Designing a minibinder against regulatory protein RecX

The target was regulatory protein RecX from Candidatus Gottesmanbacteria: MDDEGLIKAKNYALRLIAIRPRSEREIKDKLTIYLRKKGLPGKLIEVVVSHLKEFDFINDTDFAKWWIMQRGTSAIRGSKIITLELKSKGVSSDIITELLPNPDDNQELEKAKIVISKSLRRKYSSFSPQIVKMKLANLLFRRGFTSQVIKKAIDETIQKS

The starting design was a helical minibinder of 87 residues: DKDDSKFDEEEYEFMIRRLRKLLKIADFFEKSTDNDKKKKKFKKLKEKLESLLARVEEPYDNGENDEELAVEYYQIKKQARAAFFER

Here is the predicted structure of the unmutated complex.
Amino acid sequence: MDDEGLIKAKNYALRLIAIRPRSEREIKDKLTIYLRKKGLPGKLIEVVVSHLKEFDFINDTDFAKWWIMQRGTSAIRGSKIITLELKSKGVSSDIITELLPNPDDNQELEKAKIVISKSLRRKYSSFSPQIVKMKLANLLFRRGFTSQVIKKAIDETIQKS
Amino acid sequence: DKDDSKFDEEEYEFMIRRLRKLLKIADFFEKSTDNDKKKKKFKKLKEKLESLLARVEEPYDNGENDEELAVEYYQIKKQARAAFFER
Repeated sequence: MDDEGLIKAKNYALRLIAIRPRSEREIKDKLTIYLRKKGLPGKLIEVVVSHLKEFDFINDTDFAKWWIMQRGTSAIRGSKIITLELKSKGVSSDIITELLPNPDDNQELEKAKIVISKSLRRKYSSFSPQIVKMKLANLLFRRGFTSQVIKKAIDETIQKS
Repeated sequence: DKDDSKFDEEEYEFMIRRLRKLLKIADFFEKSTDNDKKKKKFKKLKEKLESLLARVEEPYDNGENDEELAVEYYQIKKQARAAFFER
């Protein structure tokens, strides 16, 4: 029972990890559901997770690096939203602070300017400047930029053009 | 977009770490299965993972093979998923 249950739980977790990197919290959450459905003891979670960490099958720093990289693939995003996402995955503040720039840094400002530049190339020619600024501010907010960066990026980009 | 045909150093490092992790998982399942058909499948997967890993770990040149590496990396992840979830 315990040996068979442990093997099943470990195999399940390894299959999840084989799909993509996972945070420790995600693995714990998935195991909680899995063990409950299988009628297996919840105490197996800590044993499996401890083993996965010991052998480096899960590592929250590696997960966070992967998350940051893949989240930037399709669209440029600000550090604020990526921070919130990593926190929701259980990644510690120490790891997040090490990997992500301050959300008000010049790097964030440059990212915001790129988003504005791409957006202006297509859609806003028929709108008043006031409406364009509002639409850009809303876009940047959804992309996870701070109010300070949003204001500065719009002021520097729209006034130059 | 600046998604050219070259990987940067972070992308190479991530690919190496990911391939090593898949290799460890494949090794675990190969040793833990008593089904000869599955054991052979995992052995074959391990050989493919080792071959690709050795190629990715070679001294970084100028990314001339990055497009081929990207295709092979995608294909091997697909093959690994099929092997790990097959009954």

The site on RecX centred on a helix bearing nonpolar Leu14, Ile17, Ala18 and Ile19 alongside Asn11 and Arg15. Target loops added Arg20, Pro21, Phe55, Asp56 and Phe57, and another helical stretch supplied Asp62, Lys65, Trp66 and Met69. The binder laid its first helix across this surface, while its third helix met the target around Arg15 and Ile19.

All structures and binding effects described here were predicted by computer, not measured in a laboratory. Each mutant was compared with the parent sequence, meaning the best design at that point.

Mutant 1. The first helix received tyrosine in place of Arg18 and valine in place of Ile25. Arg18 had hydrogen-bonded to the backbone of target Ile17 and Ala18, while Ile25 had nestled among target Leu14, Ile17, Ala18 and Phe57. With both swaps introduced, the predicted verdict for binding was severe impairment, and they were dropped. No reliable bound structure emerged, and neither swap could be blamed individually.

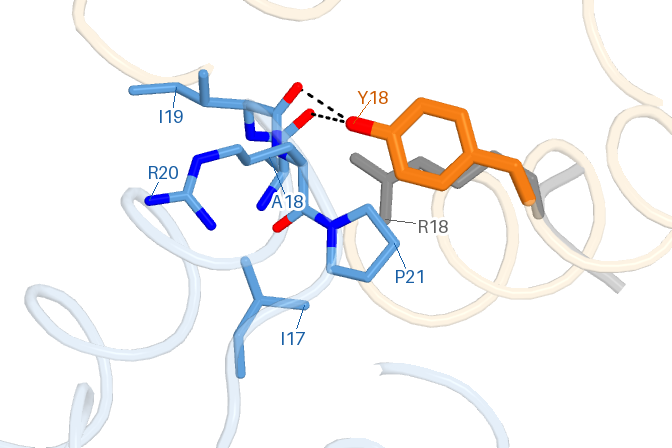
Tyrosine (orange) in place of binder Arg18 (gray), beside target residues Ile17 through Pro21 (blue). In every panel, a dashed line is a polar contact in that particular model; the text goes by what most predictions agree on, which may be fewer bonds.

Mutant 2. Alanine went in place of Arg81, a third-helix residue that only grazed target Ile19. This swap was expected to lower affinity sharply, so arginine stayed. The complex could not be modelled with confidence, and such a faint original contact did not explain so large a loss.

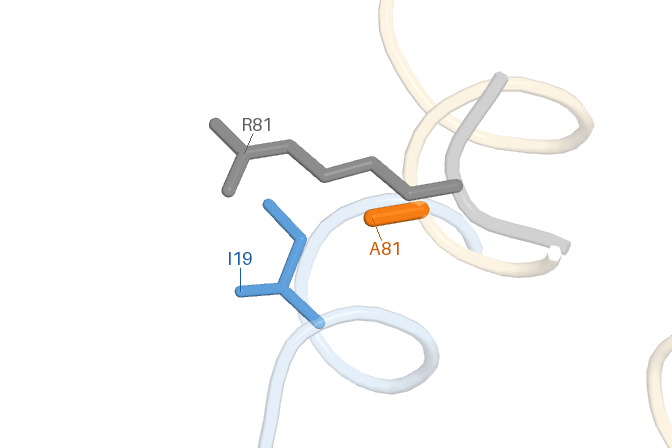
Alanine in place of binder Arg81, near target Ile19.

Mutant 3. Aspartate was tried in place of Phe84, which rested against target Ala18 from the third helix and hydrogen-bonded through its own backbone to target Arg15. With aspartate present, the binder's predicted hold loosened, and the parent sequence stood. The mutant's placement was uncertain, but a charged group may have been a poor neighbour for a nonpolar surface.

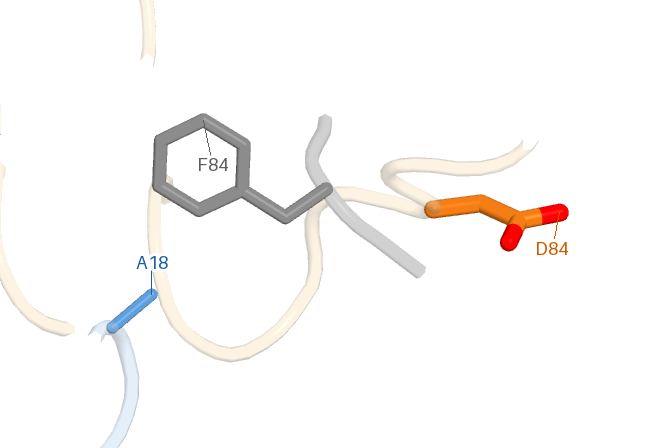
Aspartate in place of binder Phe84, overlaid on the parent sequence's pose near target Ala18.

Mutant 4. The first helix took isoleucine in place of Phe14, threonine in place of Arg17 and tyrosine in place of Arg18. Phe14 had touched target Pro21, Trp66 and Met69; Arg17 had formed salt bridges with target Asp56 and Asp62; Arg18 had bonded to the target backbone. The mutant was predicted to bind more avidly than the parent sequence and replaced it. Tyr18 hydrogen-bonded to the backbone of target Ile17, Ala18 and Arg20 and lay against Arg20 and Pro21. Ile14 met target Lys65, Trp66 and Met69, and Thr17 brushed target Asp62. Binder Lys21 gained a salt bridge to that aspartate, and binder Glu11 reached target Met69. Tyrosine offers both a packing ring and a hydrogen-bonding hydroxyl, but it had also appeared in mutant 1, so the accompanying swaps probably mattered.

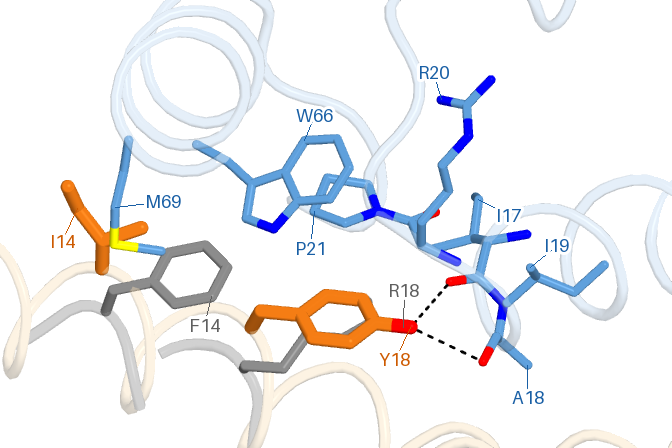
Tyrosine in place of binder Arg18 and isoleucine in place of Phe14, with target Ile17 through Pro21, Trp66 and Met69.

Mutant 5. This carried proline in place of Ile14, leucine in place of Lys38 and alanine in place of Phe84. Ile14 had contacted target Lys65, Trp66 and Met69, and Phe84 target Arg15 and Ala18; Lys38, in the second helix, had no lasting partner. The result was a predicted affinity loss, and nothing was kept. Pro14 retained its neighbours, but binder Glu11 left target Met69. Ala84 bonded through its backbone to target Arg15 but missed Ala18. Proline may have disturbed the helix, and alanine offered less packing surface.

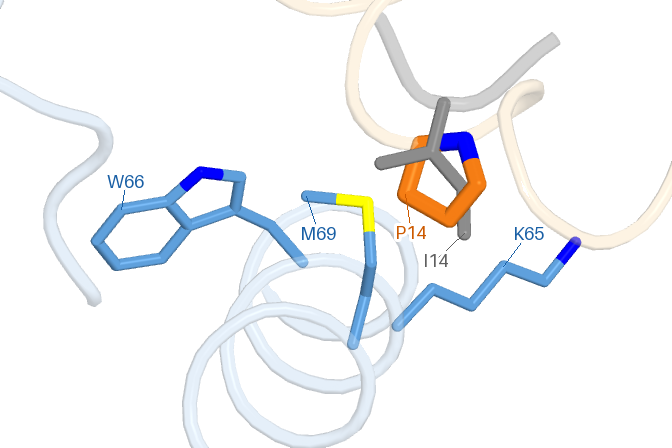
Proline in place of binder Ile14, beside target Lys65, Trp66 and Met69.

Mutant 6. The swaps were leucine in place of Thr17, phenylalanine in place of Tyr18 and glutamate in place of Ile25. The old residues had respectively skimmed target Asp62, bonded to the target backbone and covered the nonpolar patch around target Leu14. The computed verdict was severe impairment of binding, so the parent sequence remained. No dependable pose was found; losing the hydroxyl and burying a charge were both plausible causes.

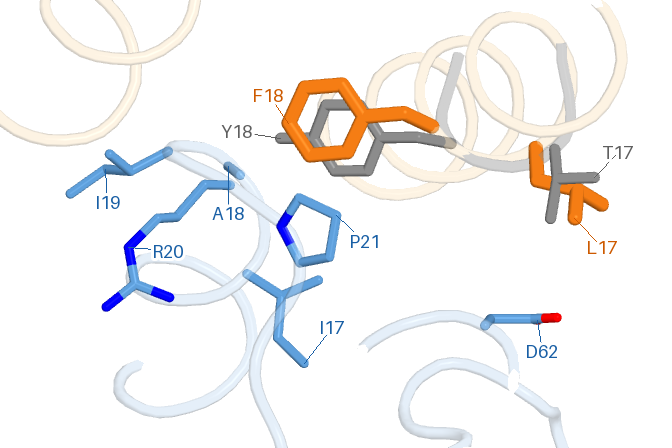
Phenylalanine in place of binder Tyr18 and leucine in place of Thr17, overlaid on the parent sequence's pose with target Ile17 through Pro21 and Asp62.

Mutant 7. Isoleucine went in place of Lys21, valine in place of Ile25 and valine in place of Tyr73. Lys21 had engaged target Asp62 and the Asp56 backbone, Ile25 had covered the nonpolar patch, and third-helix Tyr73 had grazed target Trp66. The swaps were expected to leave affinity about intact and were not adopted. Ile21 leaned on target Phe57, Val25 kept only target Leu14 and Phe57, and Val73 had no stable contact. Binder Phe28 gained target Lys10, so new packing perhaps offset the losses.

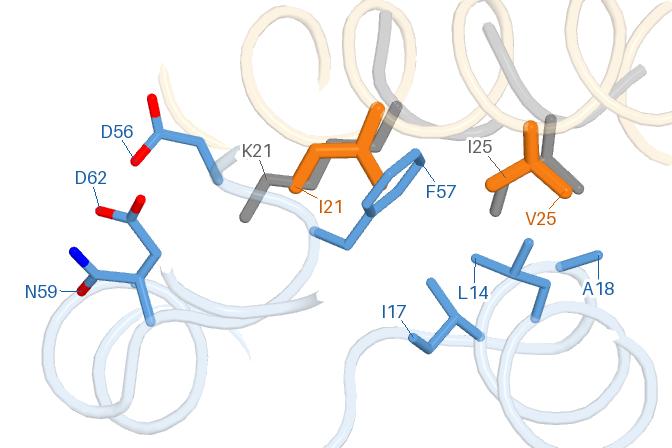
Valine in place of binder Ile25 and isoleucine in place of Lys21, with target residues including Leu14, Asp56, Phe57 and Asp62.

Mutant 8. Methionine stood in place of first-helix Glu11, which had touched target Met69, and glutamine in place of third-helix Phe85, which had touched target Arg15 and Ile19. With both present, the modelled hold tightened, giving a new parent sequence. Met11 still met target Met69, and Gln85 kept target Ile19. An uncharged, flexible side chain probably suited the target methionine better, although neither swap was tested alone.

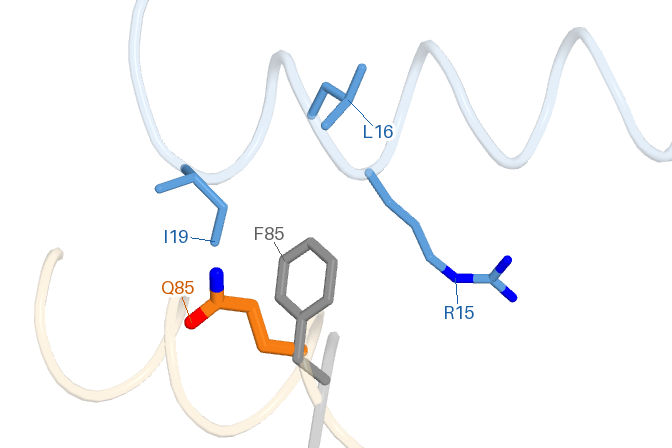
Glutamine in place of binder Phe85, beside target Arg15, Leu16 and Ile19.

Mutant 9. This combined phenylalanine in place of Met11, leucine in place of Phe28 and tyrosine in place of Arg81. The old residues had rested on target Met69, Leu14 and Ile19, respectively. The mutant was predicted to bind far less avidly than the parent sequence and was discarded. Without a trustworthy structure the cause stayed open, though mutant 2 made the removal of Arg81 a suspect.

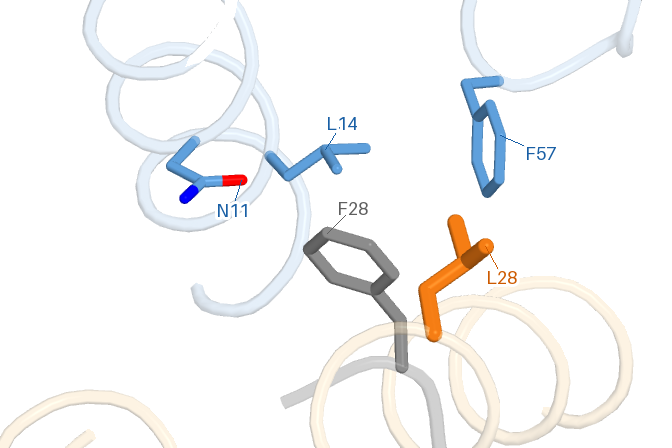
Leucine in place of binder Phe28, with target Asn11, Leu14 and Phe57.

Mutant 10. Methionine went in place of first-helix Phe29, which had spanned target Asn11, Leu14 and Arg15. Predicted affinity fell, and phenylalanine stayed. Met29 reached only target Asn11, and binder Ile25 lost target Ala18. The broad ring apparently covered surface that a slender chain could not.

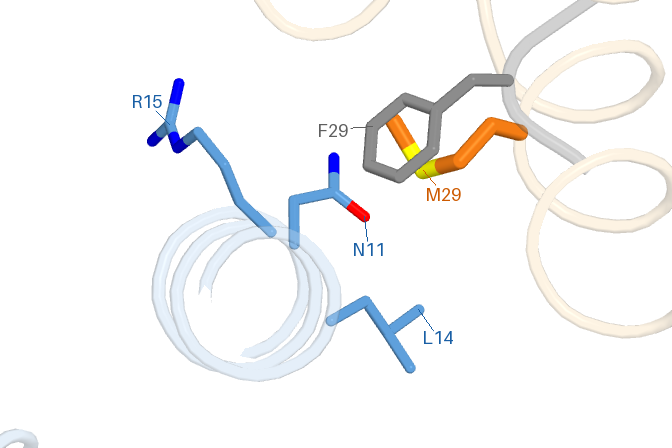
Methionine in place of binder Phe29, with target Asn11, Leu14 and Arg15.

Mutant 11. Isoleucine went in place of Phe28, a first-helix residue lying against target Leu14. The predicted verdict for binding was improvement, and the swap was carried forward. Ile28 touched both Leu14 and Phe57 of the target, suggesting that its branched shape fitted between them better than the ring had.

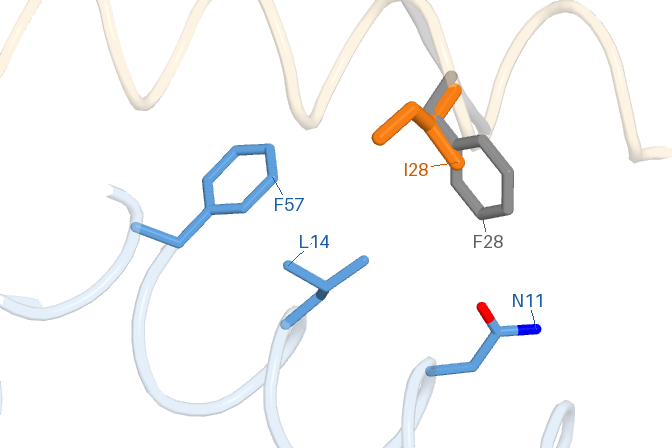
Isoleucine in place of binder Phe28, with target Asn11, Leu14 and Phe57.

Mutant 12. Alanine in place of Phe84 was tested alone, changing the residue that touched target Ala18 and made a backbone hydrogen bond to target Arg15. The swap was expected to lower affinity and was set aside. Ala84 merely rested against target Arg15, so the lost packing and bond were likely costs.

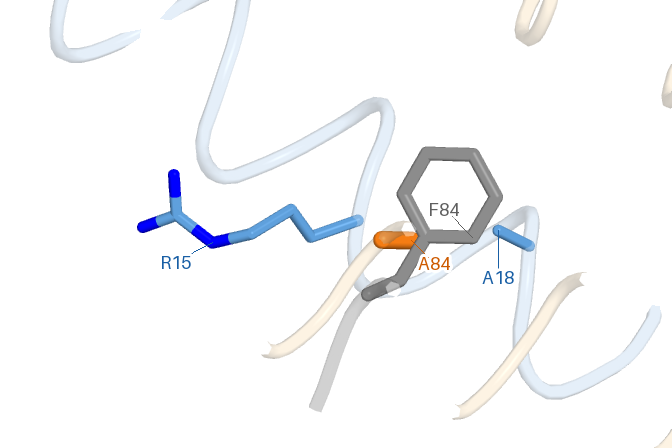
Alanine in place of binder Phe84, beside target Arg15 and Ala18.

Mutant 13. Alanine in place of Phe84 came with alanine in place of loop residue Glu58 and glutamine in place of third-helix Glu86. Only Phe84 had steady target partners, Arg15 and Ala18. With these swaps present, the predicted hold loosened, and the parent sequence stood. Ala84 again touched only target Arg15, and the other swaps added no contacts that might have compensated.

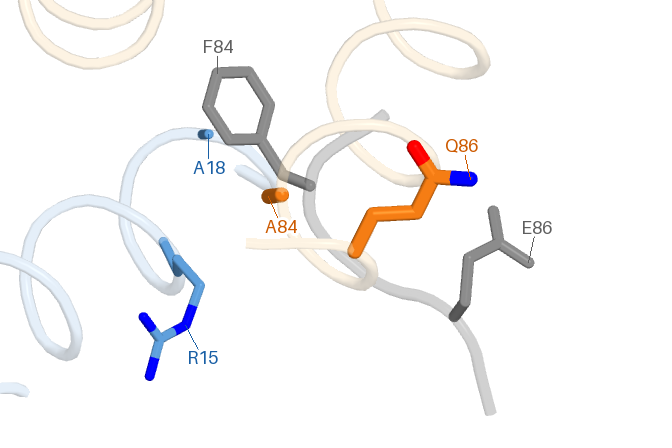
Alanine in place of binder Phe84 and glutamine in place of Glu86, with target Arg15 and Ala18.

Mutant 14. Alanine in place of Phe84 came with lysine in place of Asp34 and histidine in place of Arg87. Phe84 had engaged target Arg15 and Ala18, while the other two, both in loops, lacked steady partners. The mutant was predicted to bind more avidly and became the parent sequence. Ala84 brushed target Arg15 and Ala18, His87 brushed target Asn11 and Arg15, and Lys34 made no lasting contact. Binder Lys24 and Gln85 gained hydrogen bonds to the backbone of target Phe55 and Arg15, respectively. Since alanine alone had been unfavorable, one or both loop swaps probably helped, perhaps by subtly reseating the binder.

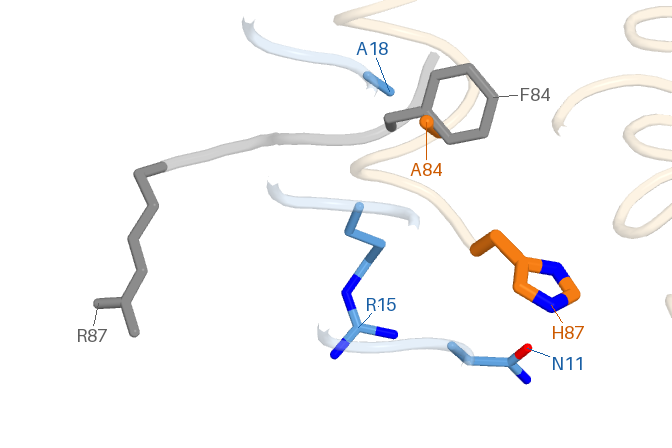
Alanine in place of binder Phe84 and histidine in place of Arg87, with target Asn11, Arg15 and Ala18.

Mutant 15. Leucine went in place of Ala84, which had lightly touched target Arg15 and Ala18. The result was a large predicted affinity loss, so alanine stayed. Leu84 pressed on target Arg15, but the hydrogen bonds from binder Lys24 and Gln85 vanished, and binder Lys21 left target Phe57. Since the larger phenylalanine had been accommodated earlier, shape or sequence context seemed a likelier cause than size alone.

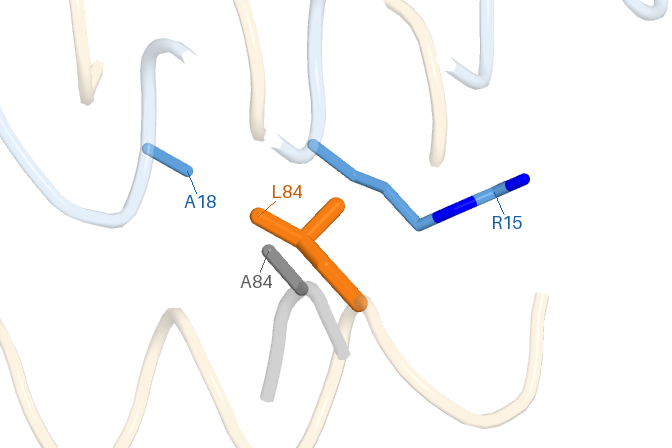
Leucine in place of binder Ala84, beside target Arg15 and Ala18.

The best design overall was mutant 14, which had a confidently modelled interface and was predicted to bind far better than the starting design: DKDDSKFDEEMYEIMITYLRKLLKIADIFEKSTKNDKKKKKFKKLKEKLESLLARVEEPYDNGENDEELAVEYYQIKKQARAAAQEH

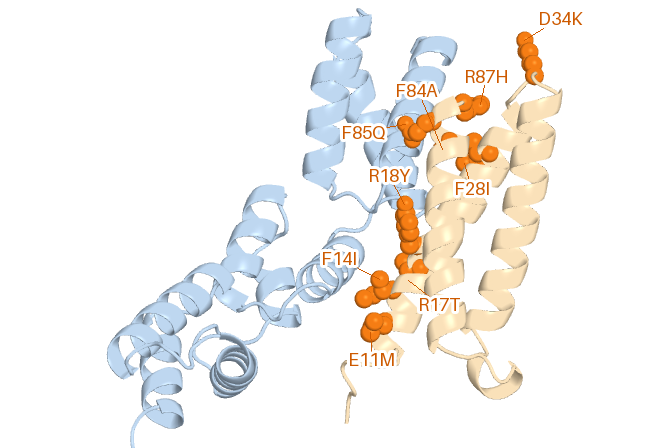
The final complex, with the target pale blue, the binder pale orange and side chains that differ from the start as orange spheres.

The predictions favored an interface carried mainly by the binder's first helix. Nonpolar Met11 and Ile14 covered the area around target Met69, while branched Ile25 and Ile28 and aromatic Phe29 covered the patch around target Leu14 and Phe57. Between these groups, Tyr18 and Lys24 hydrogen-bonded to the target backbone, and positive Lys21 paired with target Asp62 beside small Thr17, although that salt bridge appeared replaceable. On the third helix, the predictions favored Arg81 and Gln85 against target Ile19, with alanine at position 84 preferred only in the company of Lys34 and His87. They argued against replacing Arg81, giving up the Phe29 ring, or putting aspartate or leucine at 84. Less certainly, because these came with other swaps, they disfavored proline at 14, loss of the hydroxyl at 18 and a negative charge at 25.